The target was a protein of the SRPBCC family from Bacteroidota, or possibly one domain of it. The site combined methionine-rich helices with neighbouring strands and loops bearing several basic side chains. The binder was a nanobody of 121 residues, numbered sequentially here rather than by an antibody scheme. All structures and outcomes below were predictions, and none was tested by experiment.

Target sequence: MSVLQARNEAIVNAPISTVWAIITDINLLHKINPGVIKATGRMDKQGEIRTCEMDNRGRKGTMTEKLIELVPEKKTVWAIENDTMGMSKMLKDPRFCFYLEKLGDNKTKIINESYYQPASLMVKIMNALMMKKKMRHIQEKILSNIKSLSEK

Starting nanobody: QVQLQESGGGLVQAGGSLRLSCAASGRTFSIFDMGWYRQAPGKERELVATIFVTGTTNYADSVRGRFTIARDNAKNTVYLQMNSLNPEDTAVYYCNAQPGFSYLEDEDDYWGQGTQVTVSS

Co-folded model of the target and the binder:
């Protein structure tokens, strides 16, 4: 069973439909997710695959994810299918989730949660020392990007 | 902070082999993605090989099958085994450490001072 490792949230001054359109548009993913330089696939139908070209300051990789749960204007859950950076070897059942709550006609709460279990004692130590904090920082950037895109 | 020191460079005949080492000191070595870059005269620095915190490796096409990167977390050392060397492999080779799981521009990379590899015909 996956374990909640990082949770962050933001208030977006935009309609829930606008925020939903932003987080389900594959053409915007490179503007939302740090390190993604190109993305292909679909983000708007359950069971669809997205493939992201990643660039971590010159170290390139690819990550393929499946949208395993989608509830319109409420929830998305992504699972890693494959990656070239070894992430799936270190993490058991990694899941990355968005939740939306309508707060008003032009006000939406968005929550970003990351679930995984460390696959070894070594990874458990790394998770405590660095990975949880990095995940929260990445979530802050993702939510900031979504907010900026939604509020324009 | 992390200090990196390369060793094992030198002059070698074409077809020969060399093993580069990069000793790391400072922060915990096991949390870094490690890599080797090289820079030939008049060319831009290029990535040669990466070994992620996960142990997964990746190579530039020009060296795939000839070079092997490996890490020893107990000794805080990363290695580059270079086989079937040719004159085009002549360059200064740099060790690089990049914090693992980082996609944020505000985190620093760490670089060694470089070690010269010269492959003669």
């Amino acid at each position: 069973m996956s374990v909640l490792q990082a949770r962050n949230e933001a208030i977006v001054n935009a309609p829930i439909s606008t925020v939903w359109a932003i987080i389900t548009d594959i053409n915007l993913l490179h503007k939302i997710n740090p390190g993604v330089i190109k993305a292909t696939g679909r983000m708007d139908k359950q069971g669809e695959i997205r493939t992201c070209e990643m660039d971590n300051r010159g170290r390139k990789g690819t990550m393929t994810e499946k949208l395993i749960e989608l509830v319109p204007e409420k929830k998305t859950v992504w699972a890693i299918e494959n990656d070239t950076m070894g992430m799936s070897k270190m993490l058991k059942d990694p899941r990355f989730c968005f939740y939306l709550e309508k707060l008003g006609d032009n006000k939406t709460k968005i929550i970003n949660e990351s679930y995984y279990q460390p696959a070894s004692l070594m990874v458990k130590i790394m998770n405590a020392l660095m990975m949880k904090k990095k995940m929260r920082h990445i979530q802050e950037k993702i939510l900031s990007n979504i907010k900026s895109l939604s509020e324009k | 902070q992390v200090q990196l020191q390369e060793s094992g460079g030198g002059l070698v005949q074409a077809g020969g082999s060399l093993r580069l080492s990069c000793a790391a000191s400072g922060r915990t070595f096991s949390i870094f993605d490690m890599g080797w870059y090289r820079q030939a005269p008049g060319k831009e620095r290029e990535l040669v090989a990466t070994i992620f915190v996960t142990g997964t490796t990746n190579y530039a096409d020009s060296v795939r099958g000839r070079f092997t990167i490996a890490r020893d977390n107990a000794k805080n050392t990363v290695y580059l085994q270079m086989n079937s060397l040719n004159p085009e492999d002549t360059a200064v080779y740099y060790c690089n450490a990049q914090p693992g799981f980082s996609y944020l521009e505000d985190e620093d990379d760490y670089w060694g001072q470089g070690t010269q590899v010269t492959v003669s015909s």

The nanobody met this site through its three binding loops, CDR1, CDR2 and CDR3. Throughout, mutated residues belong to the binder, and the residues they touch belong to the target.

The first candidate had valine in place of Thr54, isoleucine in place of Phe101, glutamine in place of Ser102 and tyrosine in place of Glu107. Thr54 had hydrogen-bonded to the Met85 backbone, Phe101 had lain among four methionines, Ser102 had bonded to Asn56 through its backbone, and Glu107 had formed a salt bridge with Lys134. Following these mutations, the complex was predicted to be far less stable. No reliable pose emerged, but shrinking a hydrophobic anchor while removing a charge pair may have been costly.

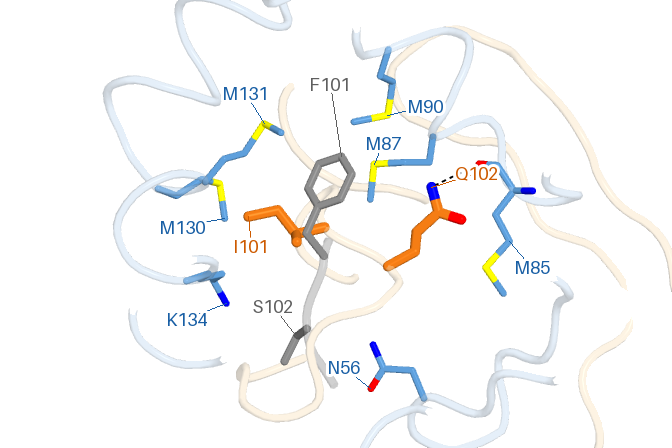
Isoleucine in place of Phe101 and glutamine in place of Ser102, with old side chains gray, new ones orange and target residues, including Asn56, Met87 and Met131, blue. Each close-up shows one of several predicted models, with close polar atoms joined by dashes; the text counts only contacts that most of the models share.

Next came leucine in place of Met34, alanine in place of Gly100 and arginine in place of Asp106. The originals had only grazed the target, at Arg59, at Met130 and Lys134, and at His137, respectively. This binder was predicted to underperform the starting design. Its placement was uncertain, though trading an acid for arginine near a basic surface could have been unfavorable.

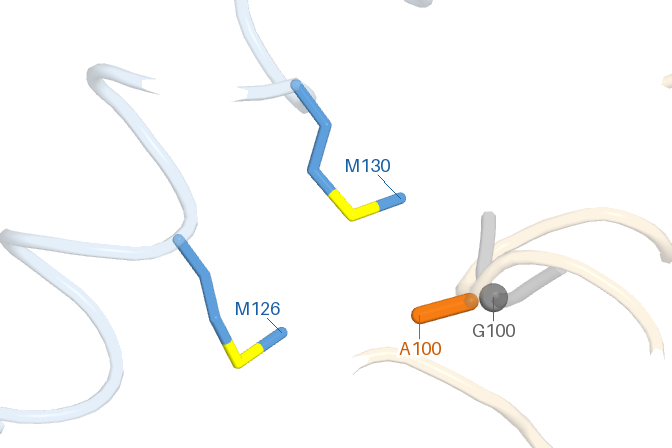
Alanine in place of Gly100, with the target's Met126 and Met130.

Another candidate put tryptophan in place of Phe52, leucine in place of Gly100, phenylalanine in place of Tyr103 and tyrosine in place of Leu104. Phe52 had rested on Met85, Gly100 near Met130, Tyr103 on Pro34, Gly35, Met54 and Asn56, and Leu104 on His137. Applied to the starting design, the set disfavored predicted binding. Three side chains grew, so crowding was possible, but there was no dependable pose to show it.

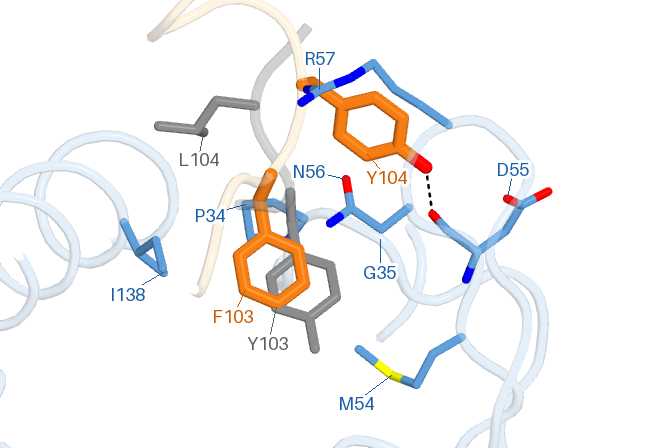
Phenylalanine in place of Tyr103 and tyrosine in place of Leu104, with the target's Pro34, Asn56 and Ile138.

Aspartate in place of Glu105 shortened a side chain that had merely brushed Arg57. The change hurt predicted binding. The binder could not be placed with confidence, and so slight an original contact did not explain the loss.

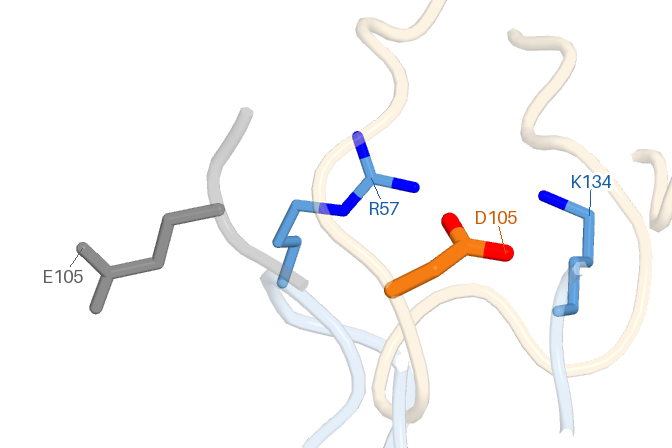
Aspartate in place of Glu105, laid onto the earlier pose, with the target's Arg57 and Lys134.

Asparagine in place of Thr56 was combined with glycine in place of both Pro99 and Glu107, and proline in place of Leu104. Thr56 had touched Met85, Pro99 had skirted Arg57 and Lys134, Leu104 had met His137, and Glu107 had held Arg57 and Lys134. Placed in the starting design, these mutations shifted predicted binding sharply for the worse. No trustworthy pose resulted; moving a proline and adding two glycines might have disturbed the shape of CDR3.

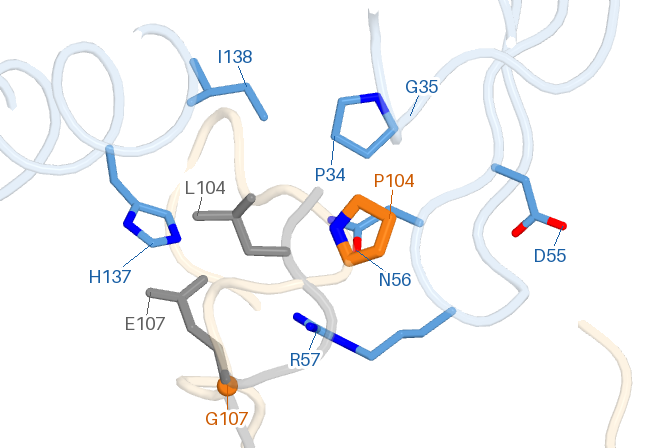
Proline in place of Leu104 and glycine in place of Glu107, with the target's Arg57, His137 and Ile138.

The next candidate had phenylalanine in place of Ile31 and tyrosine in place of both Phe32 and Phe52. Ile31 had touched Met130, Phe52 had touched Met85, and Phe32 had no lasting partner. The modelled complex was more stable, and this became the best design so far. Phe31 spread across Met122, Ile125, Met126 and Met130, while the tyrosines added no contacts of their own. Flexible methionines mould well around aromatic rings, making Phe31 the likeliest contributor, although it was not tested alone.

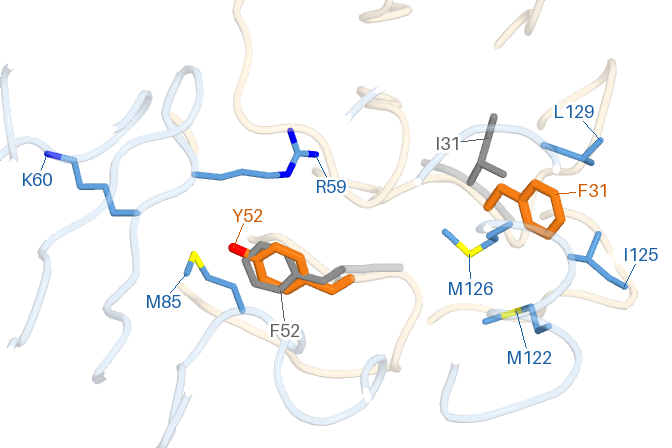
Phenylalanine in place of Ile31 and tyrosine in place of Phe52, with the target's Met85, Met122, Ile125 and Met126.

On that background came tyrosine in place of both Gln98 and Asp109, tryptophan in place of Leu104 and glutamate in place of Asp106. Gln98 had hydrogen-bonded to Asn56, Asp109 had paired with Arg57, Leu104 had touched Pro34, His137, Ile138 and Lys141, and Asp106 had been free. The binder was predicted to underperform the best design so far. Glu106 gained a salt bridge to Lys141, but Tyr109 gave up the one to Arg57, and Trp104 retained only Ile138. The larger ring apparently fitted poorly where leucine had nestled.

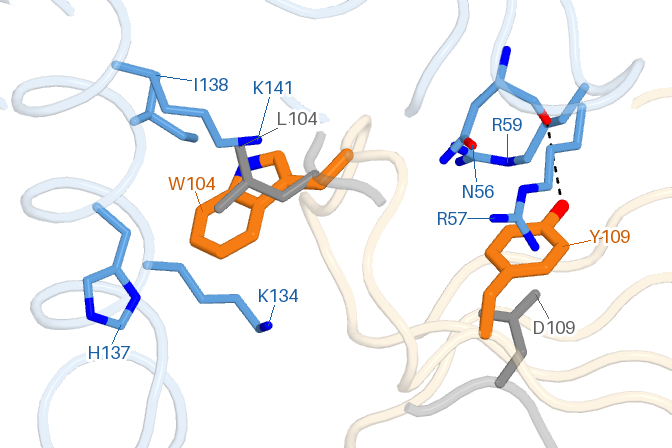
Tryptophan in place of Leu104 and tyrosine in place of Asp109, with the target's Arg57, Ile138 and Lys141.

Proline in place of Gly100 altered a residue that had only skimmed Met126, Met130 and Lys134. Applied alone to the best design so far, it favored predicted binding and was kept. Pro100 settled against Met126, and the binder's Pro99 and Ser102 gained contacts with Lys134 and Arg57. Proline probably stiffened the loop while adding a compact nonpolar surface. The alanine and leucine tried earlier lacked that rigidity, though they had arrived with other mutations.

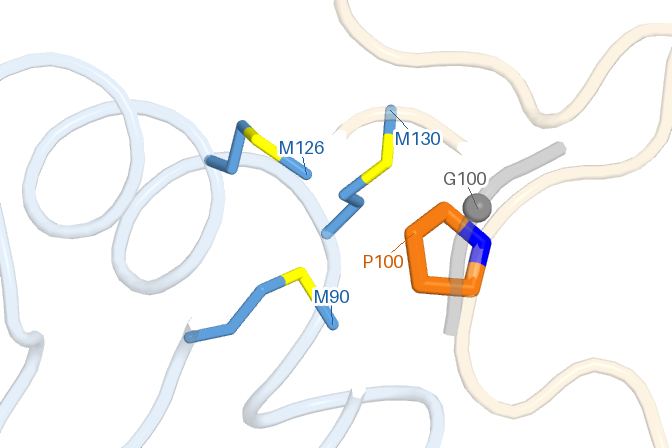
Proline in place of Gly100, with the target's Met90, Met126 and Met130.

Leucine was then put in place of both Phe31, which covered four helix residues, and Asn96, which hydrogen-bonded to Arg59. The change badly hurt predicted binding. Leu31 kept Met126 and Met130 but lost Met122 and Ile125, and Leu96 found no steady partner. Either the reduced hydrophobic cover or the missing hydrogen bond could have been responsible.

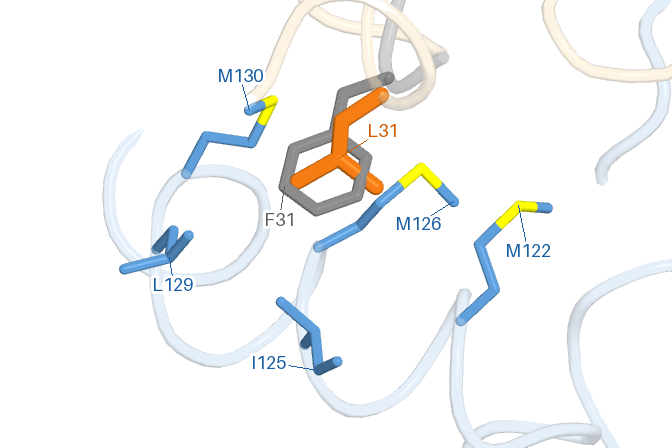
Leucine in place of Phe31, with the target's Met122, Ile125, Met126 and Met130.

Another candidate carried valine in place of Phe101, aspartate in place of Ser102, asparagine in place of Tyr103 and proline in place of Asp108. Phe101 had sat among Met87, Met131, Lys134 and Met135, Ser102 had bonded to Asn56 and Arg57, Tyr103 had touched Pro34, Asn56, Met87 and Ile138, and Asp108 had no regular contact. In the best design so far, these mutations shifted predicted binding very unfavorably. The pose was unresolved, but losing both rings plausibly stripped CDR3 of much of its packing surface.

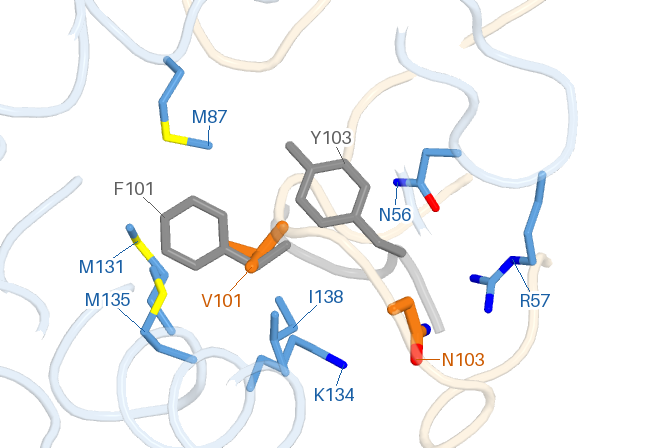
Valine in place of Phe101 and asparagine in place of Tyr103, with the target's Met87, Met131, Met135 and Ile138.

Isoleucine in place of Thr56 and leucine in place of Gln98 replaced side chains that had hydrogen-bonded to Lys89 and Asn56, respectively. Following these mutations, the complex was computed to be more stable, and both were carried forward. Ile56 lay against Lys89 and Leu98 against Arg57 and Arg59, while the binder's Phe101 reached Tyr116. Lysine and arginine have long hydrocarbon stems, and covering these may have been worth more than hydrogen bonds for which water competes.

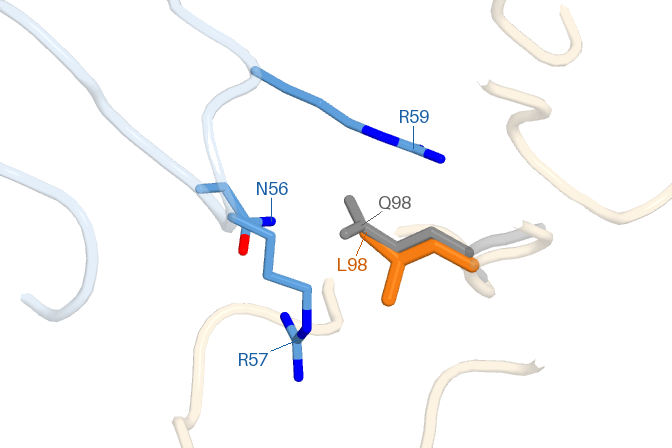
Leucine in place of Gln98, with the target's Asn56, Arg57 and Arg59.

Phenylalanine in place of Thr28 and alanine in place of Thr54 came with aspartate in place of both Glu105 and Glu107. Thr28 had been free, Thr54 had touched Gly86 and Met90, Glu105 had brushed Arg57, and Glu107 had held Arg57 and Lys134. The binder was predicted to outperform the best design so far, and replaced it. Phe28 reached Leu129, Ala54 fitted against Gly86 and Lys89, and Asp107 preserved both interactions. Asp105, unfavorable alone earlier, remained marginal and may simply have ridden along with gains such as the wider hydrophobic contact.

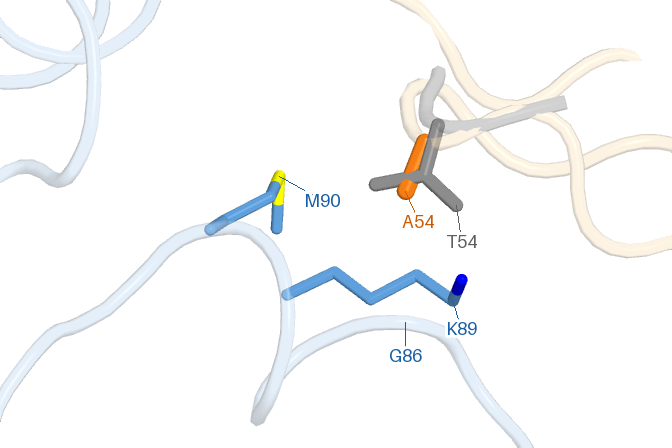
Alanine in place of Thr54, with the target's Gly86, Lys89 and Met90.

Next were histidine in place of Tyr52, leucine in place of Ile56 and valine in place of Ser102. Tyr52 had rested on Met85 and Ile56 on Lys89, while Ser102 had hydrogen-bonded to Asn56, Arg57 and Lys134. Applied to the best design so far, the set disfavored predicted binding. Leu56 kept its partner, His52 moved to Gly86 and Met90, and Val102 gained packing but lost the backbone bonds to Asn56 and Arg57. The binder's Tyr37 and Asn96 also released Arg59, suggesting a loosened polar network.

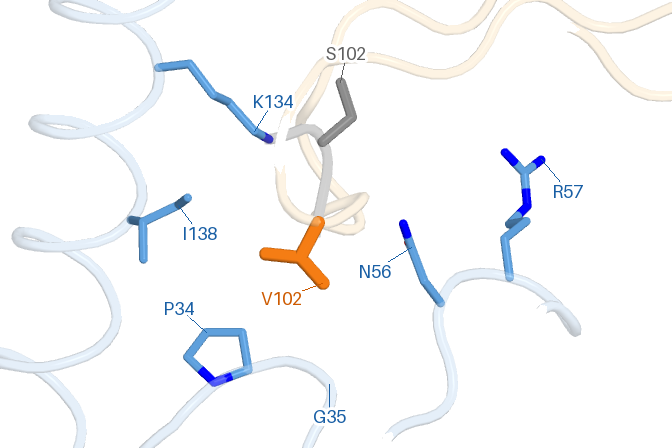
Valine in place of Ser102, with the target's Asn56, Arg57, Lys134 and Ile138.

Serine in place of both Asn58 and Tyr103 accompanied valine in place of Asp105. Asn58 had bonded to the Lys60 backbone, Tyr103 had covered Pro34, Asn56 and Ile138, and Asp105 had grazed Arg57. The change hurt predicted binding. Ser58 lost touch with the target, and Ser103 made only a backbone bond to Arg57. Val105 met Lys141, which seemingly could not offset the missing ring and the lost bond.

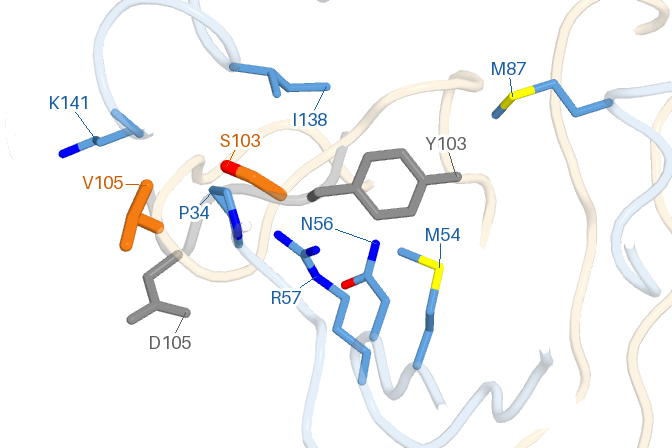
Serine in place of Tyr103 and valine in place of Asp105, with the target's Pro34, Asn56, Ile138 and Lys141.

A further candidate had tryptophan in place of Leu98, threonine in place of Ser102 and tyrosine in place of Asp105. Leu98 had packed against Arg57 and Arg59, Ser102 had bonded to Asn56, Arg57 and Lys134, and Asp105 had been peripheral. Placed in the best design so far, they shifted predicted binding strongly for the worse. Trp98 kept only Arg59, Tyr105 made glancing contacts, and Thr102 touched Lys134 without serine's hydrogen bonds. Since threonine retains a hydroxyl, position 102 may have been limited by space.

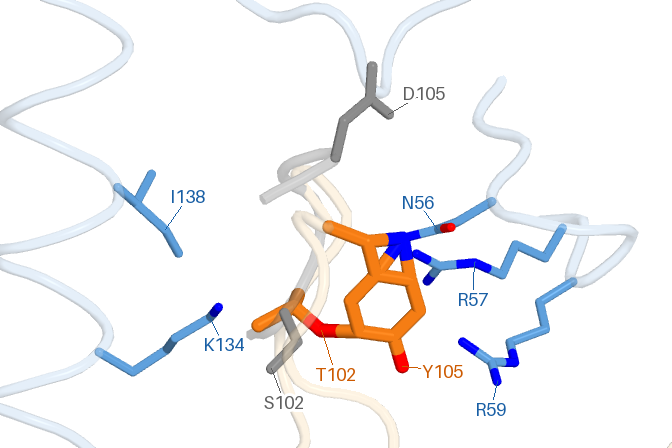
Threonine in place of Ser102 and tyrosine in place of Asp105, with the old binder laid onto the new pose beside the target's Asn56, Arg57 and Lys134.

Asparagine in place of both Tyr52 and Asp107 was joined by arginine in place of Ile56 and glutamate in place of Pro100. Tyr52 had touched Met85, Ile56 Lys89, and Pro100 Met126, Met130 and Met131, while Asp107 had paired with Lys134. The predicted complex was far less stable. The binder shifted, bringing Asn52 and Arg56 to Thr84 and Glu100 to Met90, and Asn107 formed no salt bridge. A carboxylate among methionines and an arginine beside a lysine were probably both poor matches.

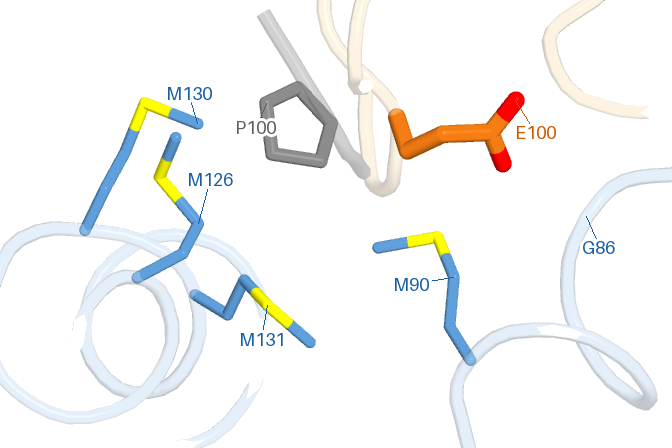
Glutamate in place of Pro100, with the target's Met90, Met126, Met130 and Met131.

Another candidate put histidine in place of Leu98, arginine in place of Tyr103, methionine in place of Leu104 and serine in place of Asp107. Leu98 had covered Arg57 and Arg59, Tyr103 and Leu104 had shared the surface from Pro34 to His137, Ile138 and Lys141, and Asp107 had held Arg57 and Lys134. This binder was predicted to fall far below the best design so far. His98 bonded to Arg59 but left Arg57, Arg103 lost Asn56 and Ile138, Met104 lost His137, and Ser107 disengaged. Thinner packing and a more positive loop likely suited this basic site poorly.

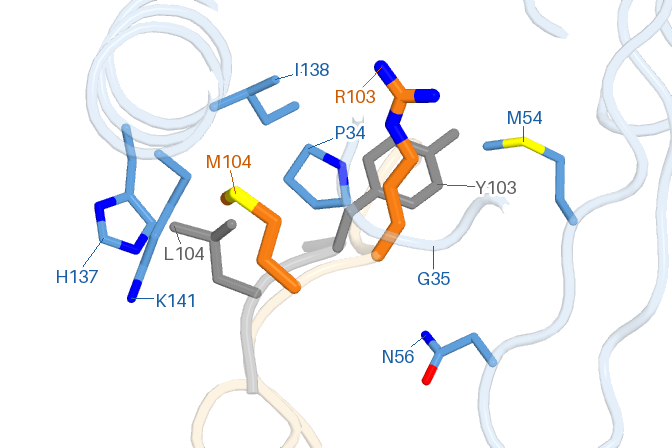
Arginine in place of Tyr103 and methionine in place of Leu104, with the target's Pro34, His137, Ile138 and Lys141.

The best design overall was therefore the candidate that introduced Phe28, Ala54, Asp105 and Asp107, having inherited Phe31, Tyr32, Tyr52, Ile56, Leu98 and Pro100. It was predicted to bind far better than the start, with a confidently modelled interface.

Final nanobody: QVQLQESGGGLVQAGGSLRLSCAASGRFFSFYDMGWYRQAPGKERELVATIYVAGITNYADSVRGRFTIARDNAKNTVYLQMNSLNPEDTAVYYCNALPPFSYLDDDDDYWGQGTQVTVSS

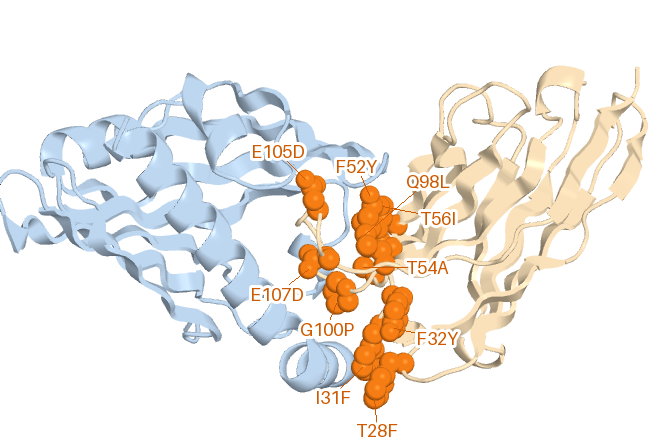
The whole final complex, with the target pale blue, the binder pale orange and side chains that differ from the start as orange spheres.

Against the target's hydrophobic helices, the predictions favored aromatic rings at binder positions 28, 31, 101 and 103, proline at 100 and leucine at 104. Only the proline's benefit was shown in isolation. Near the target's Met85, Gly86 and Lys89, they favored tyrosine at 52, a small residue at 54 and isoleucine at 56. The target's Arg57, Arg59 and Lys134 were best met by leucine at 98, serine at 102, acids at 107 and 109, and hydrogen bonds from the binder's Tyr37, Thr50 and Asn96. The changes to avoid, all judged in combinations, were shrinking the aromatic anchors, putting rings at 98 or 104, enlarging Ser102, removing the charge at 107, placing charge among the methionines and adding arginine to an already basic interface.